Substitutions in a nanobody against an ERCC4 domain-containing protein

The target was an ERCC4 domain-containing protein from Staphylothermus marinus, possibly just one domain of it: MGFCDYIVSVDEYFVGVERKTPSDFANSVIDNRVFNQAYMLSIIFPRSYILIEGFMFEAQAFSNFPRRAYIGALVSLSLKTAPHGQRGSVSIISVETKSDVITFLELLNKQLEEKDFTNL

The starting binder was a nanobody (VHH): EVQLVESGGGQVETGGSLRLSCQASGSVSRILTLAWFRQRPGKEREFVATIIVSDDTTTYGSSVKGRFTISRDNAKSTVYLQMNSLKPEDTAVYYCYARLRLKASWGQGTQVTVSS

Predicted starting complex, target first:
Amino acid sequence: MGFCDYIVSVDEYFVGVERKTPSDFANSVIDNRVFNQAYMLSIIFPRSYILIEGFMFEAQAFSNFPRRAYIGALVSLSLKTAPHGQRGSVSIISVETKSDVITFLELLNKQLEEKDFTNL
Amino acid sequence: EVQLVESGGGQVETGGSLRLSCQASGSVSRILTLAWFRQRPGKEREFVATIIVSDDTTTYGSSVKGRFTISRDNAKSTVYLQMNSLKPEDTAVYYCYARLRLKASWGQGTQVTVSS
Repeated sequence: MGFCDYIVSVDEYFVGVERKTPSDFANSVIDNRVFNQAYMLSIIFPRSYILIEGFMFEAQAFSNFPRRAYIGALVSLSLKTAPHGQRGSVSIISVETKSDVITFLELLNKQLEEKDFTNL
Repeated sequence: EVQLVESGGGQVETGGSLRLSCQASGSVSRILTLAWFRQRPGKEREFVATIIVSDDTTTYGSSVKGRFTISRDNAKSTVYLQMNSLKPEDTAVYYCYARLRLKASWGQGTQVTVSS
């Protein structure tokens, strides 16, 4: 998918998932790509995730991106992607490893199949 | 539920034009976003164009911007994709897509083949 890495679909439920490394996240904040990607996810998918694979220190170490700026970007993105009526939700989640990404996708699919998300 | 049926696909020479149509039925008043995606041979589905129903704001994929135009006719519950200046790399199955607040639907797809 041109603006997300994975689609998880069960029946009429579609969830978009964009995976990023912390360095990729940092670079995408600098050039505003992550905000544009979040917007596109919100108009295309009823639910979507930006899934960061790795640790915050990696953005500082490999992209020279300060911790305060990284946290500020997470806050800003979370505020801007909160549901706004006609837009789909975009959640930002961090996992540590590639194996965790696979587990996330498996559990997401399982919970969509079980409809374990419709009533709170 | 929303059902989507595409039409207008076919063969065309490089540089030619085609217009795809997608007829929506069912709970069409609940549609918030209409879009076109395509799947090129051996590739995953990719975004082509979208239109937001409330204000007709459009967004295009970079490879088609300036050549393709998405539009809609609300009275007919139809979304269109006008494809101009077609290239061989535009050869794909084109899918209509509708997003509601919590759910979405895909069409079955229509084949577009652009010959050299």

The site centred on a target helix carrying Met40, Ile43 and Ile44, with Phe45 and Pro46 in the loop after it. It also took in the target's Glu12, Tyr13 and Phe14, its N-terminus, and the loop around Gln86. The nanobody met this surface with all three CDR loops and with framework residues, including the aromatics Phe37, Phe47 and Trp106. Numbering here is sequential along each chain and follows no antibody scheme.

All structures and binding effects were computed, and none was measured. Each mutant was made from and compared with the reference, the best design up to that point, which at first was the starting nanobody.

Serine in place of Arg99, in CDR3, caused a large predicted loss of affinity. The arginine had hydrogen-bonded to the target backbone at Ile43 and Gln86 while lying along the stretch from Ile43 to Pro46. Serine touched only Pro46, and was probably too short to bridge the helix and the Gln86 loop.

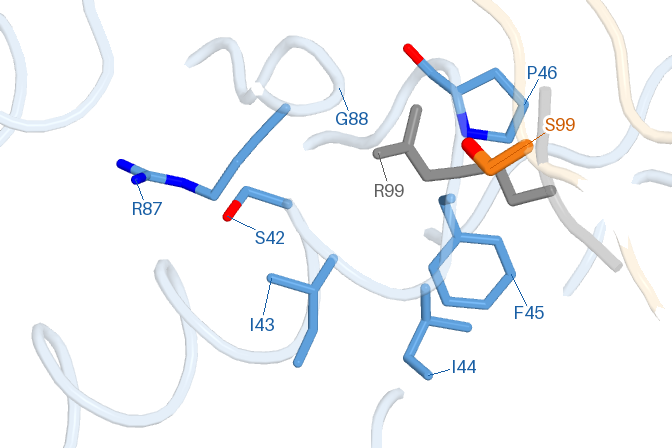
Serine in place of Arg99, with the old side chain gray, the new one orange, and target residues, including Ile43, Ile44 and Pro46, blue. Here and below, any dashes link polar atoms that lie close in one sampled model; the text counts only contacts that most of the models share.

With tyrosine in place of Thr33, in CDR1, the nanobody was predicted to bind far more weakly. Threonine had rested against the target's Ile43 and hydrogen-bonded to its backbone. The mutant could not be placed reliably on the target, which suggested that an aromatic ring did not fit so close to the helix.

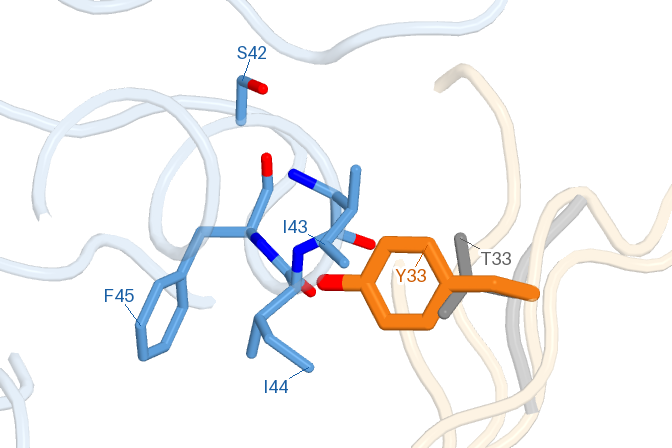
Tyrosine in place of Thr33, overlaid on the reference pose beside target residues Ser42 to Phe45.

Valine in place of Thr33 left predicted affinity about the same, and was not kept. Similar to threonine in shape but lacking its hydroxyl, valine stayed against the target's Ile43 without the hydrogen bond. The salt bridge from the binder's Lys103 to the target's Glu12 also disappeared, so neither polar interaction seemed essential.

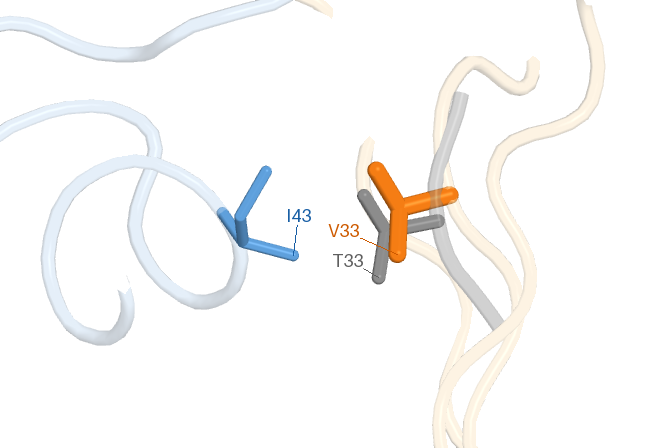
Valine in place of Thr33, next to the target's Ile43.

Tyrosine in place of Ala35, in CDR1, was predicted to impair binding severely. Alanine had only grazed the target's Ile44, and with tyrosine no dependable complex emerged. Whatever space lay beyond the alanine methyl group was probably too small for a phenol ring.

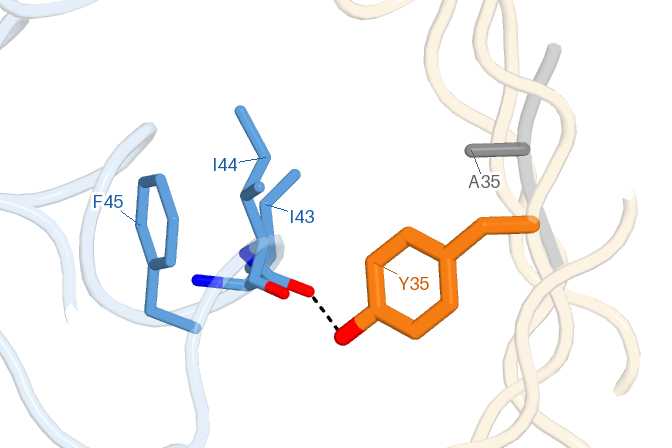
Tyrosine in place of Ala35, with the target's Ile43, Ile44 and Phe45.

Predicted affinity decreased sharply with leucine in place of Ala104, in CDR3. The alanine had formed a backbone-to-backbone hydrogen bond with the target's Glu12 and sat against Phe14. The mutant's binding position was uncertain. A plausible reading was that the main chains could pair only if this side chain stayed small.

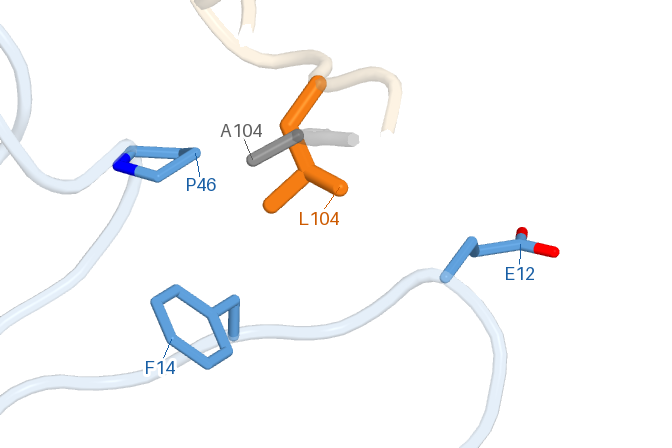
Leucine in place of Ala104, with the target's Glu12, Phe14 and Pro46.

Asparagine in place of Leu32, in CDR1, gave a predicted loss. Leucine had leaned on the target's Gln86, and asparagine kept that contact and added a hydrogen bond. Polar groups must shed water to pair up, so the new bond may have been worth less than the nonpolar surface it replaced.

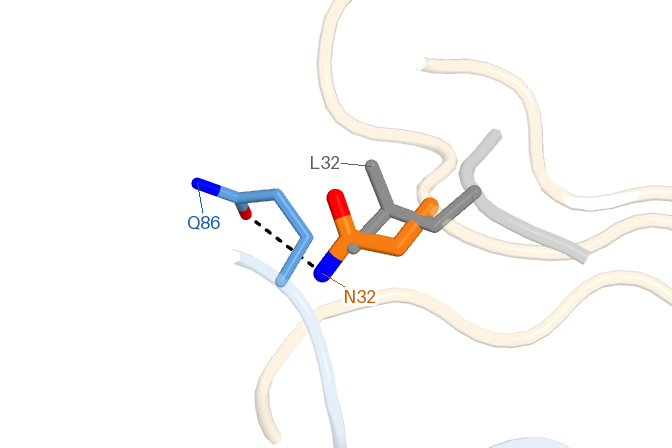
Asparagine in place of Leu32, beside the target's Gln86.

Phenylalanine in place of Leu102, in CDR3, made no appreciable difference to predicted binding, and the reference stayed. Leucine had brushed the target's Tyr13 and Pro46, and the ring met these and Arg47 just as lightly. The extra hydrophobic surface apparently found nowhere to bury itself.

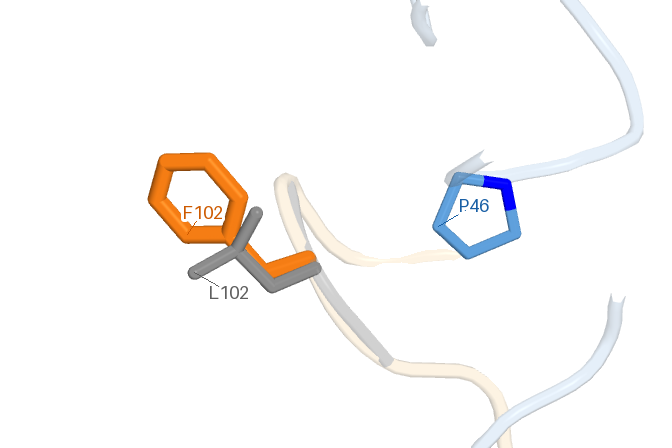
Phenylalanine in place of Leu102, near the target's Pro46.

The mutant with tryptophan in place of Leu100, also in CDR3, was predicted to bind more weakly. Leucine had made marginal contact with the target's Pro46, whereas tryptophan made no consistent contact with the target. So small a change at the interface did not clearly explain the loss.

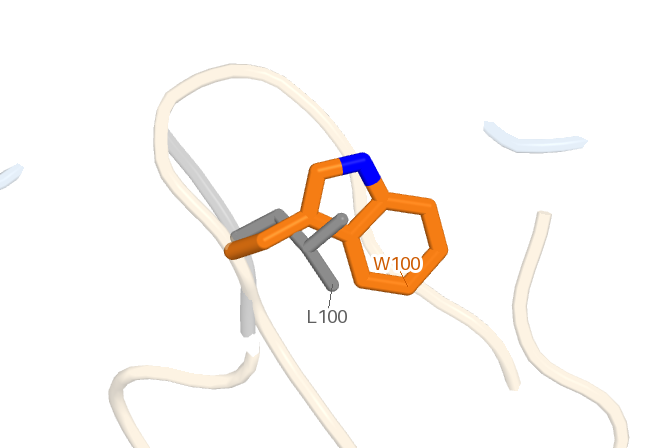
Tryptophan in place of Leu100, with no target residue near enough to be drawn.

Valine in place of Ala35 produced a large predicted gain, and this mutant became the reference. Where alanine had scarcely reached the target's Ile44, valine packed against it. Nearby, the binder's Tyr97 gained contact with the target's Phe14, and the backbone of its Leu102 hydrogen-bonded to the target's Arg47. The binder's Arg99 left the target's Ile43 and bonded to the backbone of Ser42 instead. Valine probably filled a small hydrophobic gap that tyrosine had overfilled.

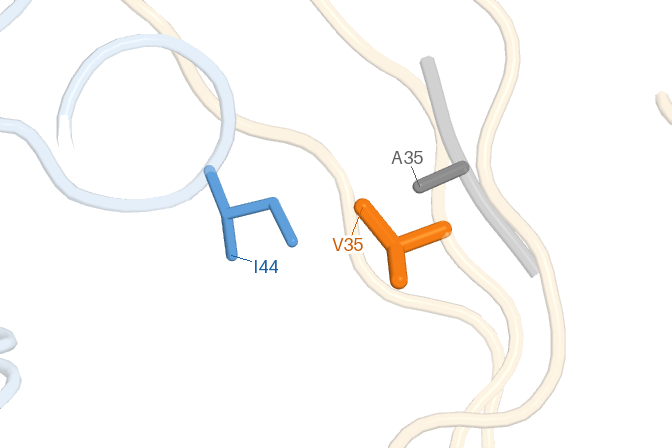
Valine in place of Ala35, next to the target's Ile44.

On this new background, leucine in place of Arg99 greatly decreased predicted affinity. Arginine had linked the target backbone at Ser42 and Gln86 while lying across Ile44, Phe45 and Pro46. The mutant had no well-defined bound arrangement, perhaps because leucine offered neither the reach nor the hydrogen-bond donors.

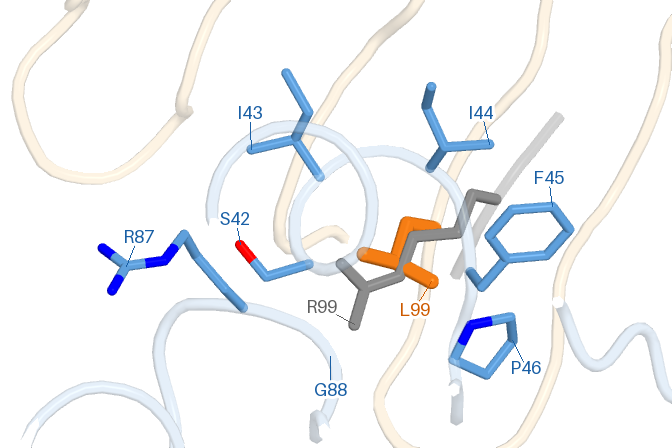
Leucine in place of Arg99, with target residues Ser42 to Pro46, Arg87 and Gly88.

Phenylalanine in place of Lys103, in CDR3, was predicted to bind about as tightly as the reference, and was not carried forward. The ring kept lysine's contacts with the target's Glu12 and Tyr13 but could not form its salt bridge to Glu12. The positive charge appeared to be dispensable.

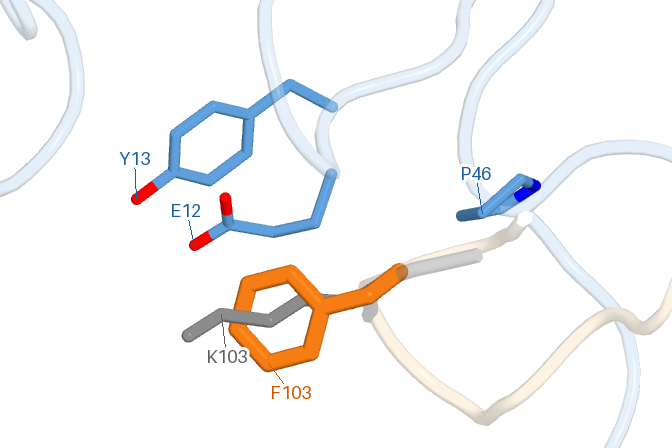
Phenylalanine in place of Lys103, with the target's Glu12, Tyr13 and Pro46.

A large predicted loss followed with methionine in place of Arg99. Methionine lay along target residues Ile43 to Pro46 and reached Arg87, but the hydrogen bonds to Ser42 and Gln86 were gone. The binder's Leu102 also lost its bond to the target's Arg47, and its Ala104 parted from the target's Phe14. Even extensive nonpolar contact seemed unable to replace a guanidinium group bonded to the backbone.

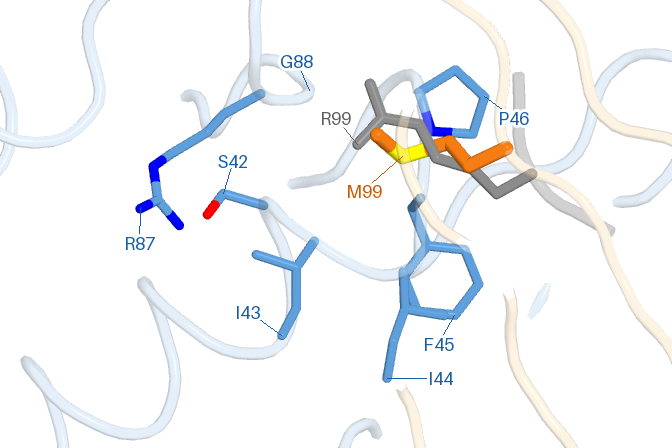
Methionine in place of Arg99, with target residues Ser42 to Pro46, Arg87 and Gly88.

Isoleucine in place of Thr33 was predicted to weaken binding greatly. It touched the target's Ile43 and Gln86 but lacked threonine's hydrogen bond, and the binder's Ile52, Thr59 and Tyr97 came away from the target's Ile43, Met40 and Phe14, respectively. Since valine had given up the same bond harmlessly, the likelier cause was extra bulk shifting the nanobody on the helix.

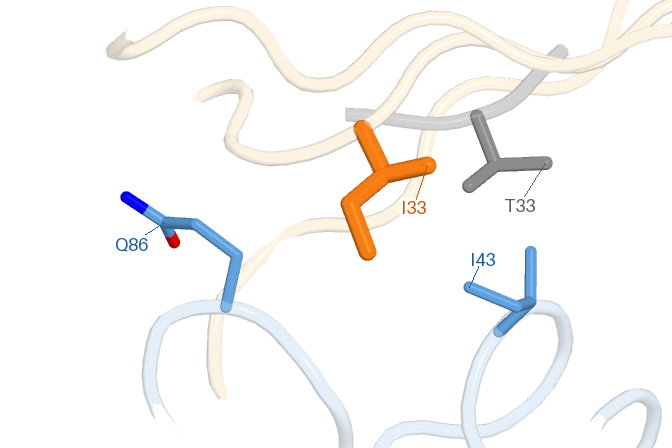
Isoleucine in place of Thr33, with the target's Ile43 and Gln86.

With leucine in place of Lys103, predicted affinity increased, and this mutant, which retained Val35, became the reference. Leucine kept the contacts with the target's Glu12 and Tyr13 without the salt bridge. It may have covered that surface at a lower cost in desolvation than lysine. Phenylalanine had brought no gain, so shape probably mattered too, although the contacts did not distinguish the two.

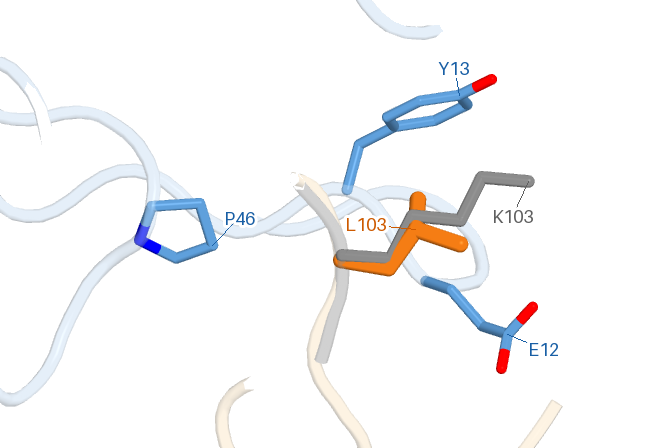
Leucine in place of Lys103, with the target's Glu12, Tyr13 and Pro46.

Isoleucine in place of Leu103 left predicted binding essentially unchanged, so leucine stayed. Both isomers lay against the target's Glu12 and Tyr13, suggesting that an aliphatic side chain of this size suited the position wherever it branched.

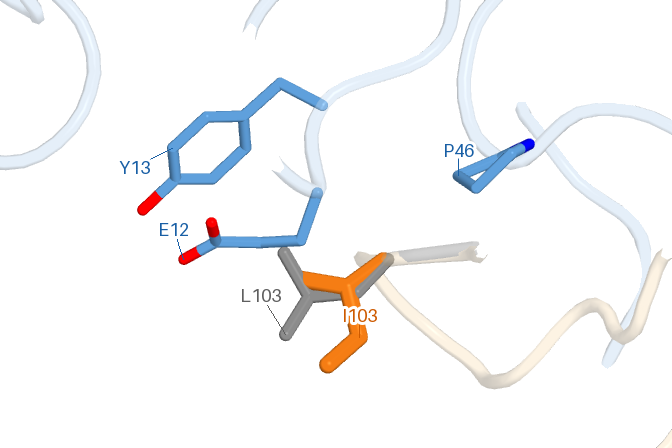
Isoleucine in place of Leu103, with the target's Glu12, Tyr13 and Pro46.

Tryptophan in place of Thr33 brought a steep decrease in predicted affinity. Threonine's close fit against the target's Ile43 gave way to a complex that could not be modelled with confidence. Together with tyrosine and isoleucine, this pointed to a size limit near that of threonine or valine.

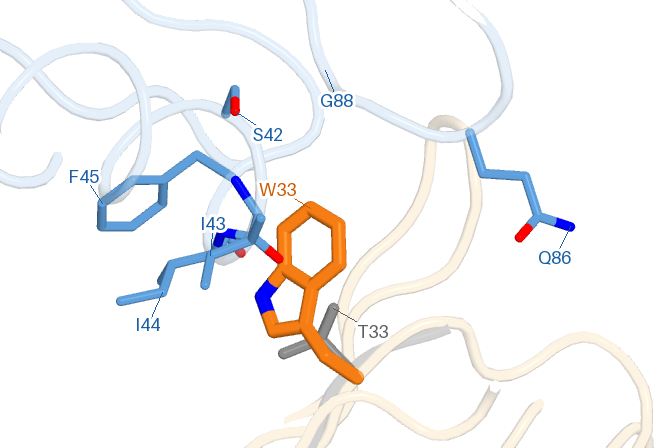
Tryptophan in place of Thr33, overlaid on the reference pose with target residues Ser42 to Phe45, Gln86 and Gly88.

Leucine in place of Arg101, in CDR3, was predicted to impair binding. Arginine had only skimmed the target's Pro46, while leucine settled against Gln86. The binder's Arg99 moved back from the target's Ser42 to Ile43, and its Phe37 and Tyr97 lost their respective contacts with the target's Ile7 and Phe14. The new contact may have come at the expense of packing elsewhere.

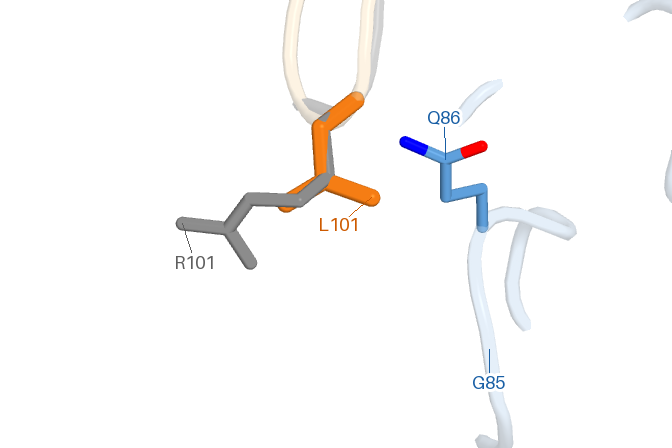
Leucine in place of Arg101, near the target's Gly85 and Gln86.

The mutant carrying lysine in place of Ala104 was predicted to bind much more weakly. In the reference, alanine nestled against the target's Phe14 and Pro46 and paired its backbone with that of Glu12. Lysine, like leucine earlier, yielded no trustworthy placement. Similar results from a charged and a nonpolar residue suggested that size was the problem.

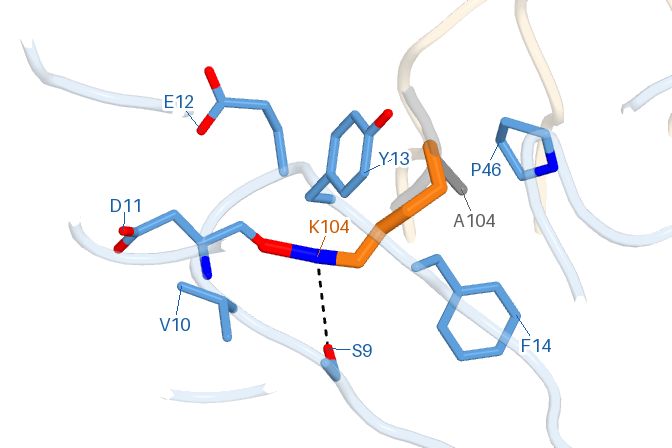
Lysine in place of Ala104, with target residues Ser9 to Phe14 and Pro46.

Histidine in place of Leu32 led to a large predicted loss. It kept leucine's contact with the target's Gln86 and added a hydrogen bond to that residue's backbone. However, the binder's Arg99 shifted from the target's Ser42 toward Ile43 and Arg87, and its Phe37 and Tyr97 separated from the target's Ile7 and Phe14. As with asparagine, an added hydrogen bond seemed a poor trade for leucine's nonpolar fit.

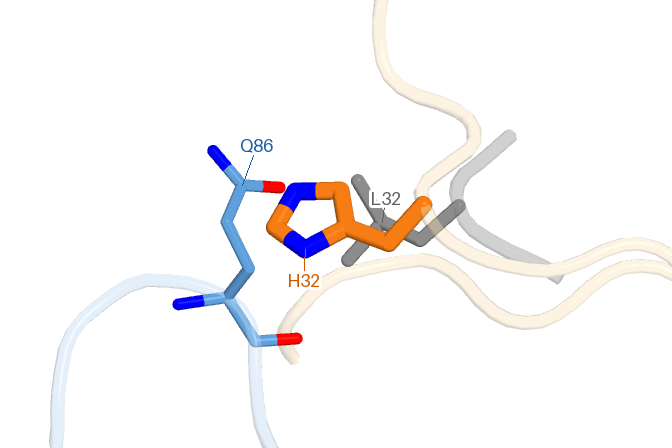
Histidine in place of Leu32, beside the target's Gln86.

The best design overall carried valine in place of Ala35 and leucine in place of Lys103. Its interface was modelled with confidence, and it was predicted to bind far more tightly than the starting nanobody.

Its sequence was: EVQLVESGGGQVETGGSLRLSCQASGSVSRILTLVWFRQRPGKEREFVATIIVSDDTTTYGSSVKGRFTISRDNAKSTVYLQMNSLKPEDTAVYYCYARLRLLASWGQGTQVTVSS

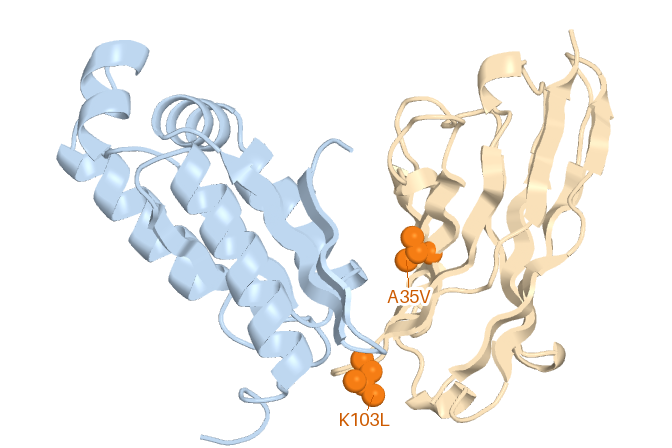
The whole final complex, with the target pale blue, the binder pale orange, and the substituted side chains, Val35 and Leu103, as orange spheres.

The predictions favored a binder that fitted closely around the target's Ile43 and Ile44 and hydrogen-bonded to the nearby backbone. On the binder, this meant arginine at 99, a compact threonine or valine at 33, and valine at 35. Its Phe37, Phe47 and Tyr97 also surrounded the target's Ile44, though they were never varied. Along the target's Glu12 to Phe14, the preferred binder residues were leucine or isoleucine at 103 and a small alanine at 104, while leucine at 32 best suited the target's Gln86.

The predictions disfavored anything larger than threonine or valine at binder position 33, tyrosine at 35, long side chains at 104, polar replacements at 32, and every tested substitute for Arg99. Changes to the binder's more peripheral Leu100, Arg101 and Leu102 offered no benefit. Overall, matching side-chain size to the available space appeared to count for more than adding bulk or extra hydrogen bonds.